The target is an acyl carrier protein from Hyalangium.

Target sequence: MHRLEPAPRRGPALDRDELVAWMQDAIREIRLDLSREQVEEEASLVHDLGFDSLALEGLMARVKARFPSVDLTPWYMRAAQHGQDSLATLVDFLLQMDARNPPREGDET

Starting nanobody, numbered sequentially along the chain: QVQLVESGGGLVQAGGSLRLSCAASGSISNIIVMGWYRQAPGKQRELVAAITFLGSTTYADSVKGRFTISRDNAKNTVYLQMNSLKPGDTAVYYCNLIGIRRGRWEAYWGQGTQVTVSS

Predicted complex (target, then binder):
């Protein structure tokens, strides 16, 4: 009996630490006034970092450029309903969406 | 504090068209997204289309090419033009608004409008 799954492949197309770092860089490029210490994983984009609609759209445009098929509406709904709008929630959302839409045949190299 | 009023639903034959409207009123500021969800009997509510403050749009795969979402920011109103309707589009359509006010998220839903597509 067994481990039904082999040791997990590290990083299908995405590595969480890389995606966090990329997102932190994107946030600071949009909000040049923010220090690196302010852009921590668990900081709320709206409440802690003061993102307004324009800043958020700018960030999401970069997300859509990297993930062209992503549907961000569920993330917006969770953020609005539960207040979970940190960088970490967006990263984890993107990781979950990528896992649901795997490469076409699983023959990624 | 915010009211969403949907209109434009009704009965239409397959292949026909309808245009839904959703007007937001009340204490609205910094709208991020307005959109449409639908729910058929026995099914979960699903996204149909959404449009952001800056005009980016999202569509369910099942409606791409047939439905068009648009907005009038001066009236805080979003529209859904539904063409080439199919019986599978029959559902209650709900308007949704997501916004930010004073450093907080807000989410509101309309009461729904019935769309029935007869074959």
């Amino acid at each position: 009996m067994h481990r039904l799954e082999p040791a997990p492949r590290r990083g299908p197309a995405l590595d969480r630490d890389e995606l966090v770092a990329w997102m932190q860089d994107a946030i600071r490029e949009i909000r040049l006034d923010l220090s690196r210490e302010q852009v921590e994983e668990e900081a709320s984009l709206v409440h802690d970092l003061g993102f307004d609609s324009l800043a958020l759209e700018g960030l999401m445009a970069r997300v859509k450029a990297r993930f062209p098929s992503v549907d961000l509406t569920p993330w917006y709904m969770r953020a609005a309903q539960h207040g979970q709008d940190s960088l970490a929630t967006l990263v984890d959302f993107l990781l979950q969406m990528d896992a649901r839409n795997p490469p076409r045949e699983g023959d990624e190299t | 504090q915010v009211q969403l009023v949907e209109s434009g639903g009704g009965l239409v034959q397959a292949g026909g068209s309808l245009r839904l409207s959703c007007a937001a009123s009340g204490s609205i500021s910094n709208i991020i997204v307005m959109g449409w969800y639908r729910q058929a009997p026995g099914k979960q509510r699903e996204l149909v289309a959404a449009i952001t403050f800056l005009g980016s749009t999202t569509y369910a795969d099942s409606v791409k090419g047939r439905f068009t979402i648009s907005r009038d920011n001066a009236k805080n109103t979003v529209y859904l033009q539904m063409n080439s309707l199919k019986p599978g589009d029959t559902a209650v359509y709900y308007c949704n608004l997501i916004g930010i006010r004073r450093g907080r998220w807000e989410a509101y839903w309309g009461q729904g409008t019935q769309v029935t597509v007869s074959s």

All structures here are computer models, and each effect on binding is predicted from the modelled interface, not measured.

## Position 103

What happens when the binder's Gly103, in CDR3, is mutated to Lys?

The predicted effect is positive, and this mutant becomes the template. Lysine adds a long, positively charged side chain, yet like glycine it only grazes the target's Val46 and His47. The contacts do not explain the gain.

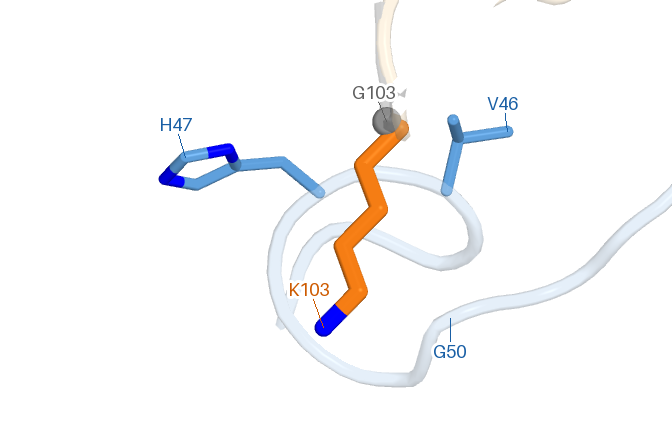
Gly103 to Lys near target Val46, His47 and Gly50, with the old side chain in gray, the new in orange and target residues in blue. The close-ups each come from a single predicted structure, whose polar contacts are dashed; a bond that most other predictions lack is treated as absent in the text.

## Positions 56 and 100

How does Ser56 to Gly in CDR2 fare alongside Ile100 to Tyr in CDR3?

The predicted effect is strongly negative, so the template stands. Glycine gives up serine's hydrogen bond to target Lys64. Tyrosine keeps isoleucine's contact with target Val46, reaches Phe51 and Asp52, and hydrogen-bonds to the Phe51 backbone. However, the binder's Asn30 and Ile32 lose interactions with target Ser53. The ring may displace these neighbours, though either mutation could be responsible.

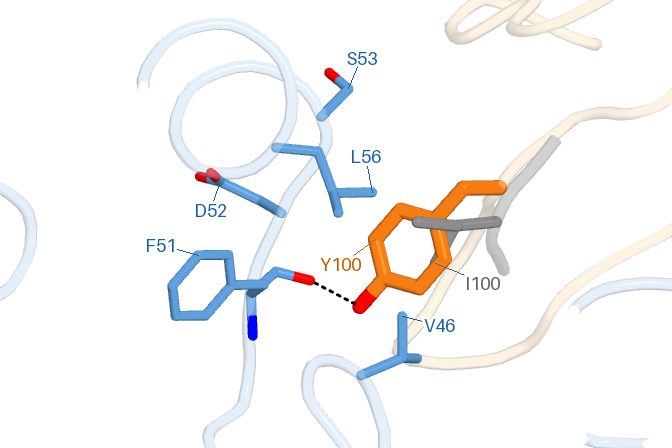
Ile100 to Tyr, with target Val46, Phe51, Asp52, Ser53 and Leu56.

## Positions 56 and 98

What about Ser56 to Ile with Ile98 to Val in CDR3?

This pair has a negative predicted effect and is dropped. Ile56 touches target Lys64 but cannot hydrogen-bond through its side chain. Ile98 lies against the target's Tyr76, Met77 and Ala80, whereas the shorter valine keeps only Ala80. Both losses plausibly contribute.

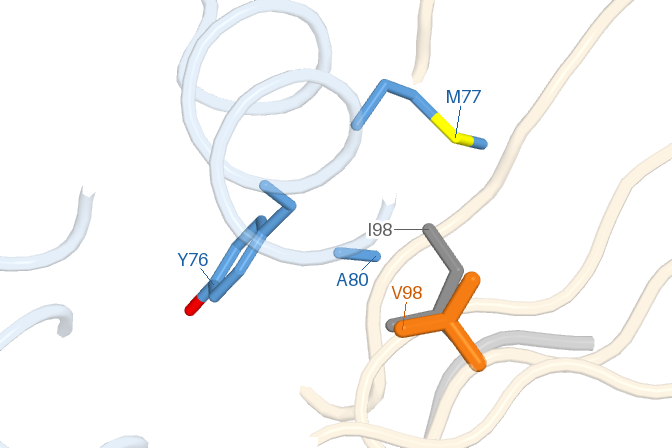
Ile98 to Val beside target Tyr76, Met77 and Ala80.

## Position 98

How does Ile98 to Leu do on its own?

The predicted effect is negative, leaving the template unchanged. Leucine matches isoleucine in size but branches farther from the backbone, and it too retains only target Ala80. The binder's Ser56 also loses its bond to target Lys64. Shape appears to matter here, beyond hydrophobicity alone.

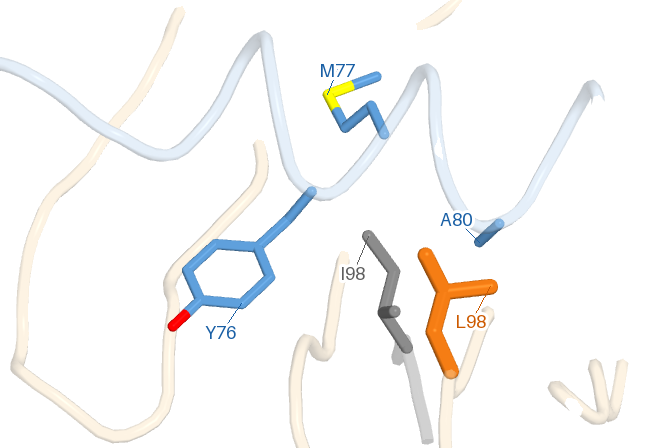
Ile98 to Leu beside target Tyr76, Met77 and Ala80.

## Positions 56 and 58

What comes of Ser56 to Ile and Thr58 to Leu, both in CDR2?

The mutant is set aside, with a negative predicted effect. Ile56 makes no lasting contact, and position 58 shifts from target Asp71 to Thr73. Hydrocarbon side chains may suit this polar stretch poorly, although their separate costs are unknown.

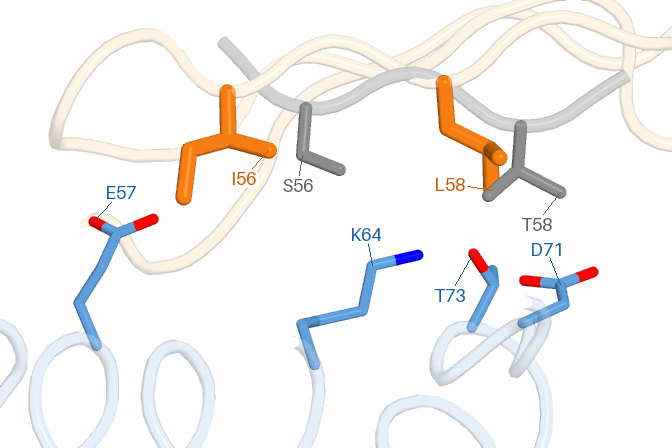
Thr58 to Leu and Ser56 to Ile, with target Glu57, Lys64, Asp71 and Thr73.

## An aromatic at 98

What does Ile98 to Tyr do?

Its predicted effect is negative, and isoleucine stays. Tyrosine keeps target Met77 and Ala80 and gains a hydrogen bond to Gln81, but loses Tyr76. The binder also shifts, breaking the bonds from its Asn30 to the target's Ser53 backbone and from its Ser56 to target Lys64. Its Trp105 leaves target Trp75. The ring seems too bulky for the original fit.

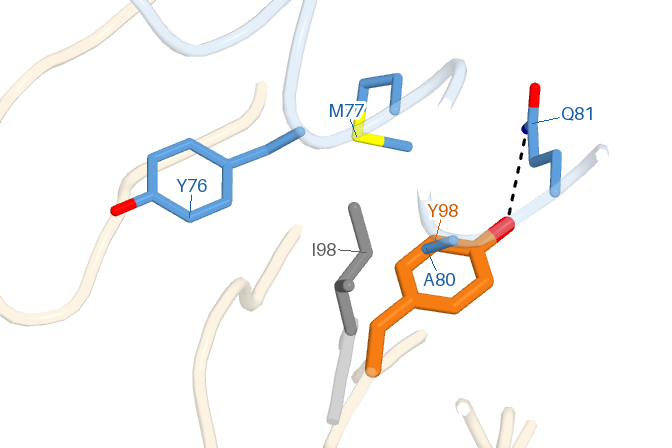
Ile98 to Tyr among target Tyr76, Met77, Ala80 and Gln81.

## Positions 96 and 100

How do Asn96 to Leu and Ile100 to Thr work together in CDR3?

They produce a negative predicted effect and are not kept. Leu96 rests against target Met77, which asparagine only brushed, and Thr100 still meets target Val46. Elsewhere, the binder's Ile98 leaves target Tyr76 and its Leu47 leaves Thr73. Polar threonine may be a poorer partner for valine, but this pair cannot settle that.

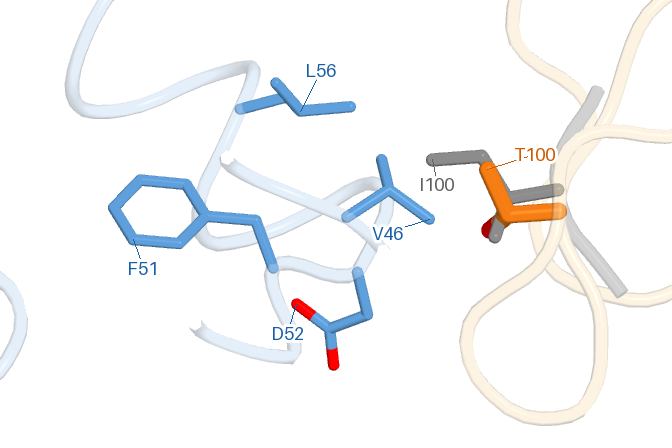
Ile100 to Thr, with target Val46, Phe51, Asp52 and Leu56.

## Position 30

Does Asn30 to Pro in CDR1 make a difference?

The predicted effect is neutral, so the template remains. Asparagine hydrogen-bonds to target Ser53, including its backbone. Proline stays against that serine and accepts a bond through its own backbone instead. Gains and losses elsewhere may cancel: the binder's Ile100 reaches target Asp52 and Leu56, while its Trp109 leaves Met77.

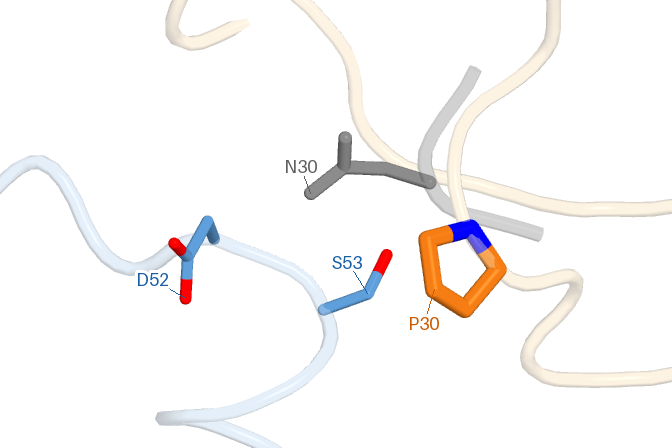
Asn30 to Pro next to target Asp52 and Ser53.

## Position 107

What follows from Ala107 to Thr in CDR3?

The predicted effect is negligible, and alanine is retained. Either residue only skims target Ala80, suggesting that this position lies at the margin of the interface.

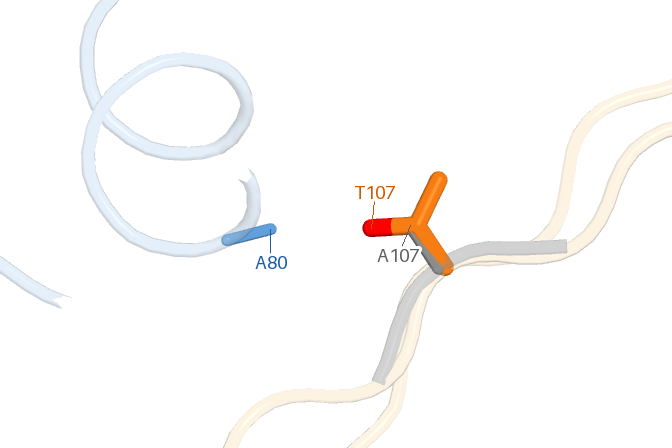
Ala107 to Thr near target Ala80.

## Positions 53 and 100

What if Phe53 to Leu in CDR2 accompanies Ile100 to Tyr?

A strongly negative effect is predicted, and the pair is discarded. Leu53 sits closer against target Glu57 than phenylalanine does, while Tyr100 hydrogen-bonds to the backbone of target Asp52 and Ser53. Once more the binder's Asn30 and Ile32 lose interactions with Ser53. Tyrosine is common to both mutants showing this pattern, making it the likely cause, though it is never tested alone.

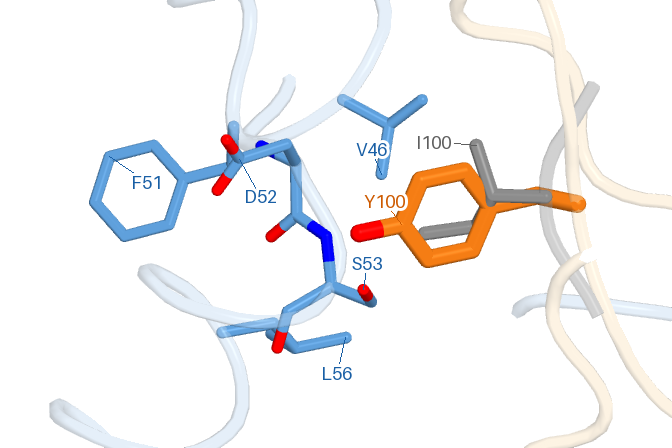
Ile100 to Tyr, with target Val46, Phe51, Asp52, Ser53 and Leu56.

## Position 53

How does Phe53 to Arg compare with the template?

Its predicted effect is neutral, and it is not adopted. Arginine forms a salt bridge with target Glu57, which phenylalanine hardly reaches, but the binder's Asn30 loses its hydrogen bonds to target Ser53. That loss, or the cost of pulling charged groups out of water, may offset the bridge.

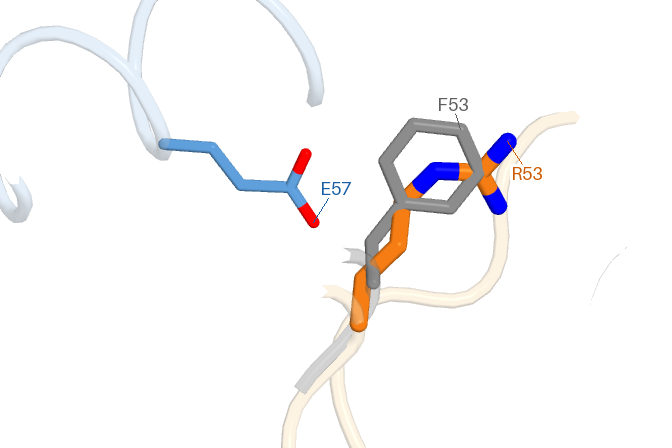
Phe53 to Arg beside target Glu57.

## Position 31

Does Ile31 to Leu in CDR1 matter?

The predicted effect is essentially nil, and the template stays. Isoleucine only brushes target Ser53 and leucine has no consistent contact, so this side chain probably contributes little.

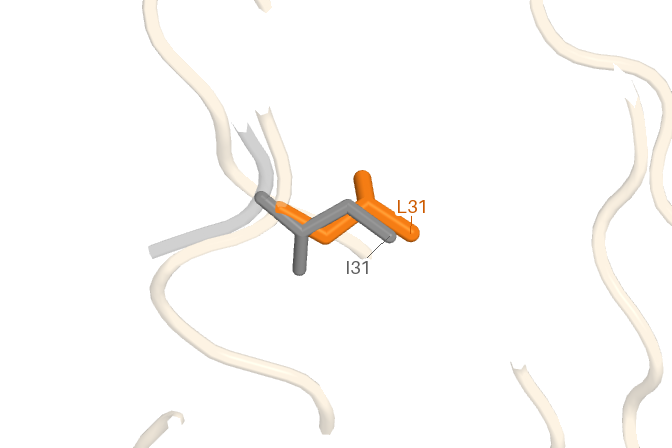
Ile31 to Leu, with no target residue close enough to draw.

## Positions 33 and 53

What results from Val33 to Leu in CDR1 together with Phe53 to Leu?

The predicted effect is positive, and both mutations enter the template. Leu33 keeps valine's contact with target Tyr76. Leu53 settles against the target's Ser53, Leu54 and Glu57, where phenylalanine only grazed Glu57. The binder's Ile32 also reaches Glu57, and its Asn30 now bonds to target Ser53 through its own backbone. A closer fit along this helix may explain the gain, but neither mutation can be credited alone.

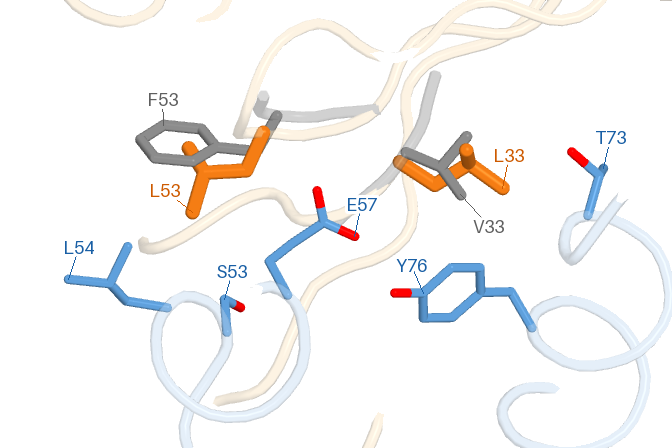
Phe53 to Leu and Val33 to Leu, with target Ser53, Leu54, Glu57, Thr73 and Tyr76.

## Positions 30 and 32

How does this template respond to Asn30 to Asp and Ile32 to Val in CDR1?

With a positive predicted effect, this mutant takes over as the template. Asp30 hydrogen-bonds to the side chain and backbone of target Ser53, despite lying near the like-charged target Asp52. Val32 gives up target Glu57 but keeps Ser53, Leu56 and Tyr76. New bonds run from the backbones of the binder's Ile31 and Leu53 to target Ser53 and Glu57, respectively. This network may outweigh the repulsion, though each mutation's share is unknown.

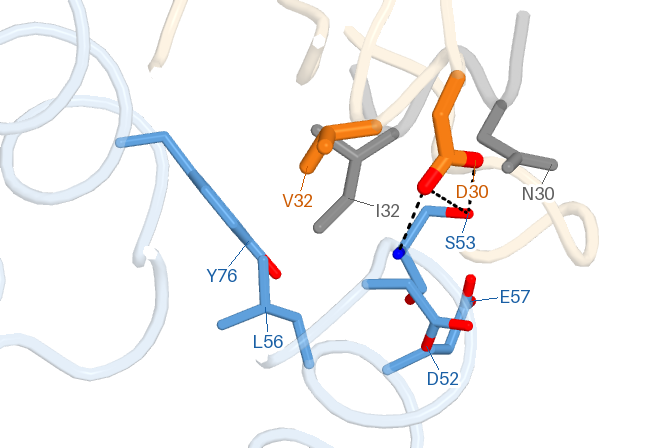
Ile32 to Val and Asn30 to Asp, with target Asp52, Ser53, Leu56, Glu57 and Tyr76.

## Positions 56 and 96

What is the effect of Ser56 to Asp with Asn96 to Ser?

It is predicted to be negative, so neither is kept. Asp56 replaces the hydrogen bond to target Lys64 with a salt bridge, but Ser96 loses asparagine's faint contact with target Met77, and the binder's Thr52 fits less closely against target Glu57. Pairing opposite charges does not secure a gain in this combination.

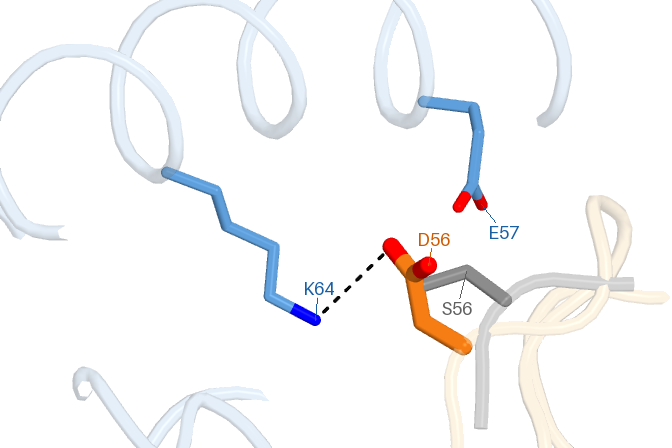
Ser56 to Asp near target Glu57 and Lys64.

## Positions 54 and 107

Where does Leu54 to Ile in CDR2, plus Ala107 to Ser, lead?

The template holds, as the predicted effect is negative. Ile54 still touches target Glu57 but loses its backbone bond to it, along with the contact to the target's own Leu54. Ser107 has no stable contact. Since position 107 seems marginal, isoleucine is the likelier cause.

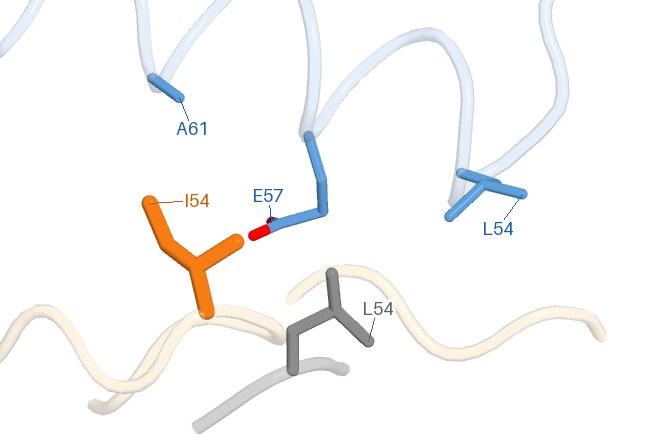
The binder's Leu54 to Ile, with target Leu54, Glu57 and Ala61.

## Positions 54 and 58

And if Leu54 to Ile is paired with Thr58 to Ser?

The predicted effect is again negative, and the template is kept. Ser58 hydrogen-bonds to target Asp71, which threonine simply touches, but Ile54 shows the same losses as before. The binder's Leu53 and Ser56 also lose their bonds to target Glu57 and Lys64. The repeated pattern suggests that branching next to the backbone fits poorly at 54.

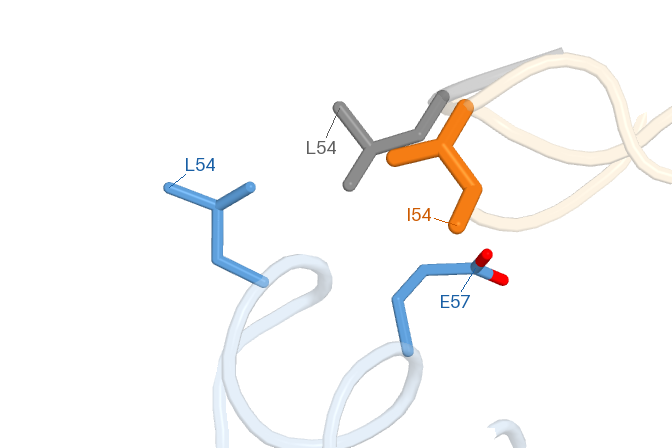
The binder's Leu54 to Ile, with target Leu54 and Glu57.

## What the predictions favor

The best design carries Asn30 to Asp, Ile32 to Val, Val33 to Leu, Phe53 to Leu and Gly103 to Lys. It is predicted to bind far better than the start, with a confidently modelled interface.

Final sequence: QVQLVESGGGLVQAGGSLRLSCAASGSISDIVLMGWYRQAPGKQRELVAAITLLGSTTYADSVKGRFTISRDNAKNTVYLQMNSLKPGDTAVYYCNLIGIRRKRWEAYWGQGTQVTVSS

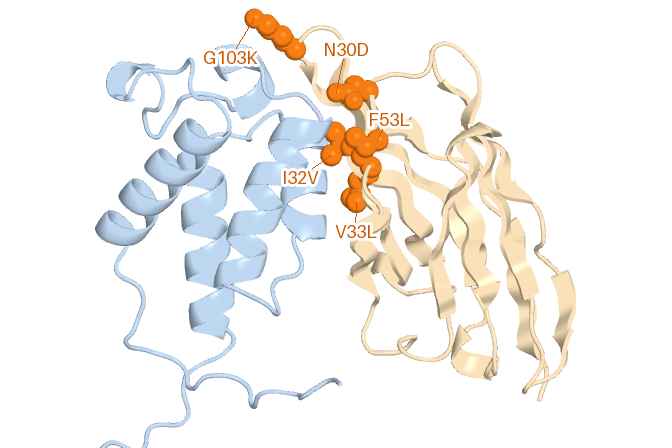
The final complex, with the target pale blue, the binder pale orange and side chains that differ from the start as orange spheres.

The predictions favor hydrophobic cover for the target's Tyr76, Met77 and Ala80, with isoleucine specifically at binder position 98, supported by Val32, Leu33, Tyr37 and Trp109. The binder's Trp105, never mutated, spans target Val46, Leu56 and the helix from Trp75 to Ala80, and hydrogen-bonds to Asp85.

Along the target's Ser53 to Glu57, they favor leucines at binder positions 53 and 54, with hydrogen bonds from Asp30, Thr52 and the loop backbones. Small polar residues at 56 and 58 appear to suit target Lys64 and Asp71, and lysine at 103 is preferred to glycine for unclear reasons.

They disfavor valine, leucine or tyrosine at 98 and, on the evidence of paired mutations, tyrosine at 100 and isoleucine at 54 or 56. An added salt bridge or hydrogen bond brings no predicted gain in several mutants where existing contacts give way.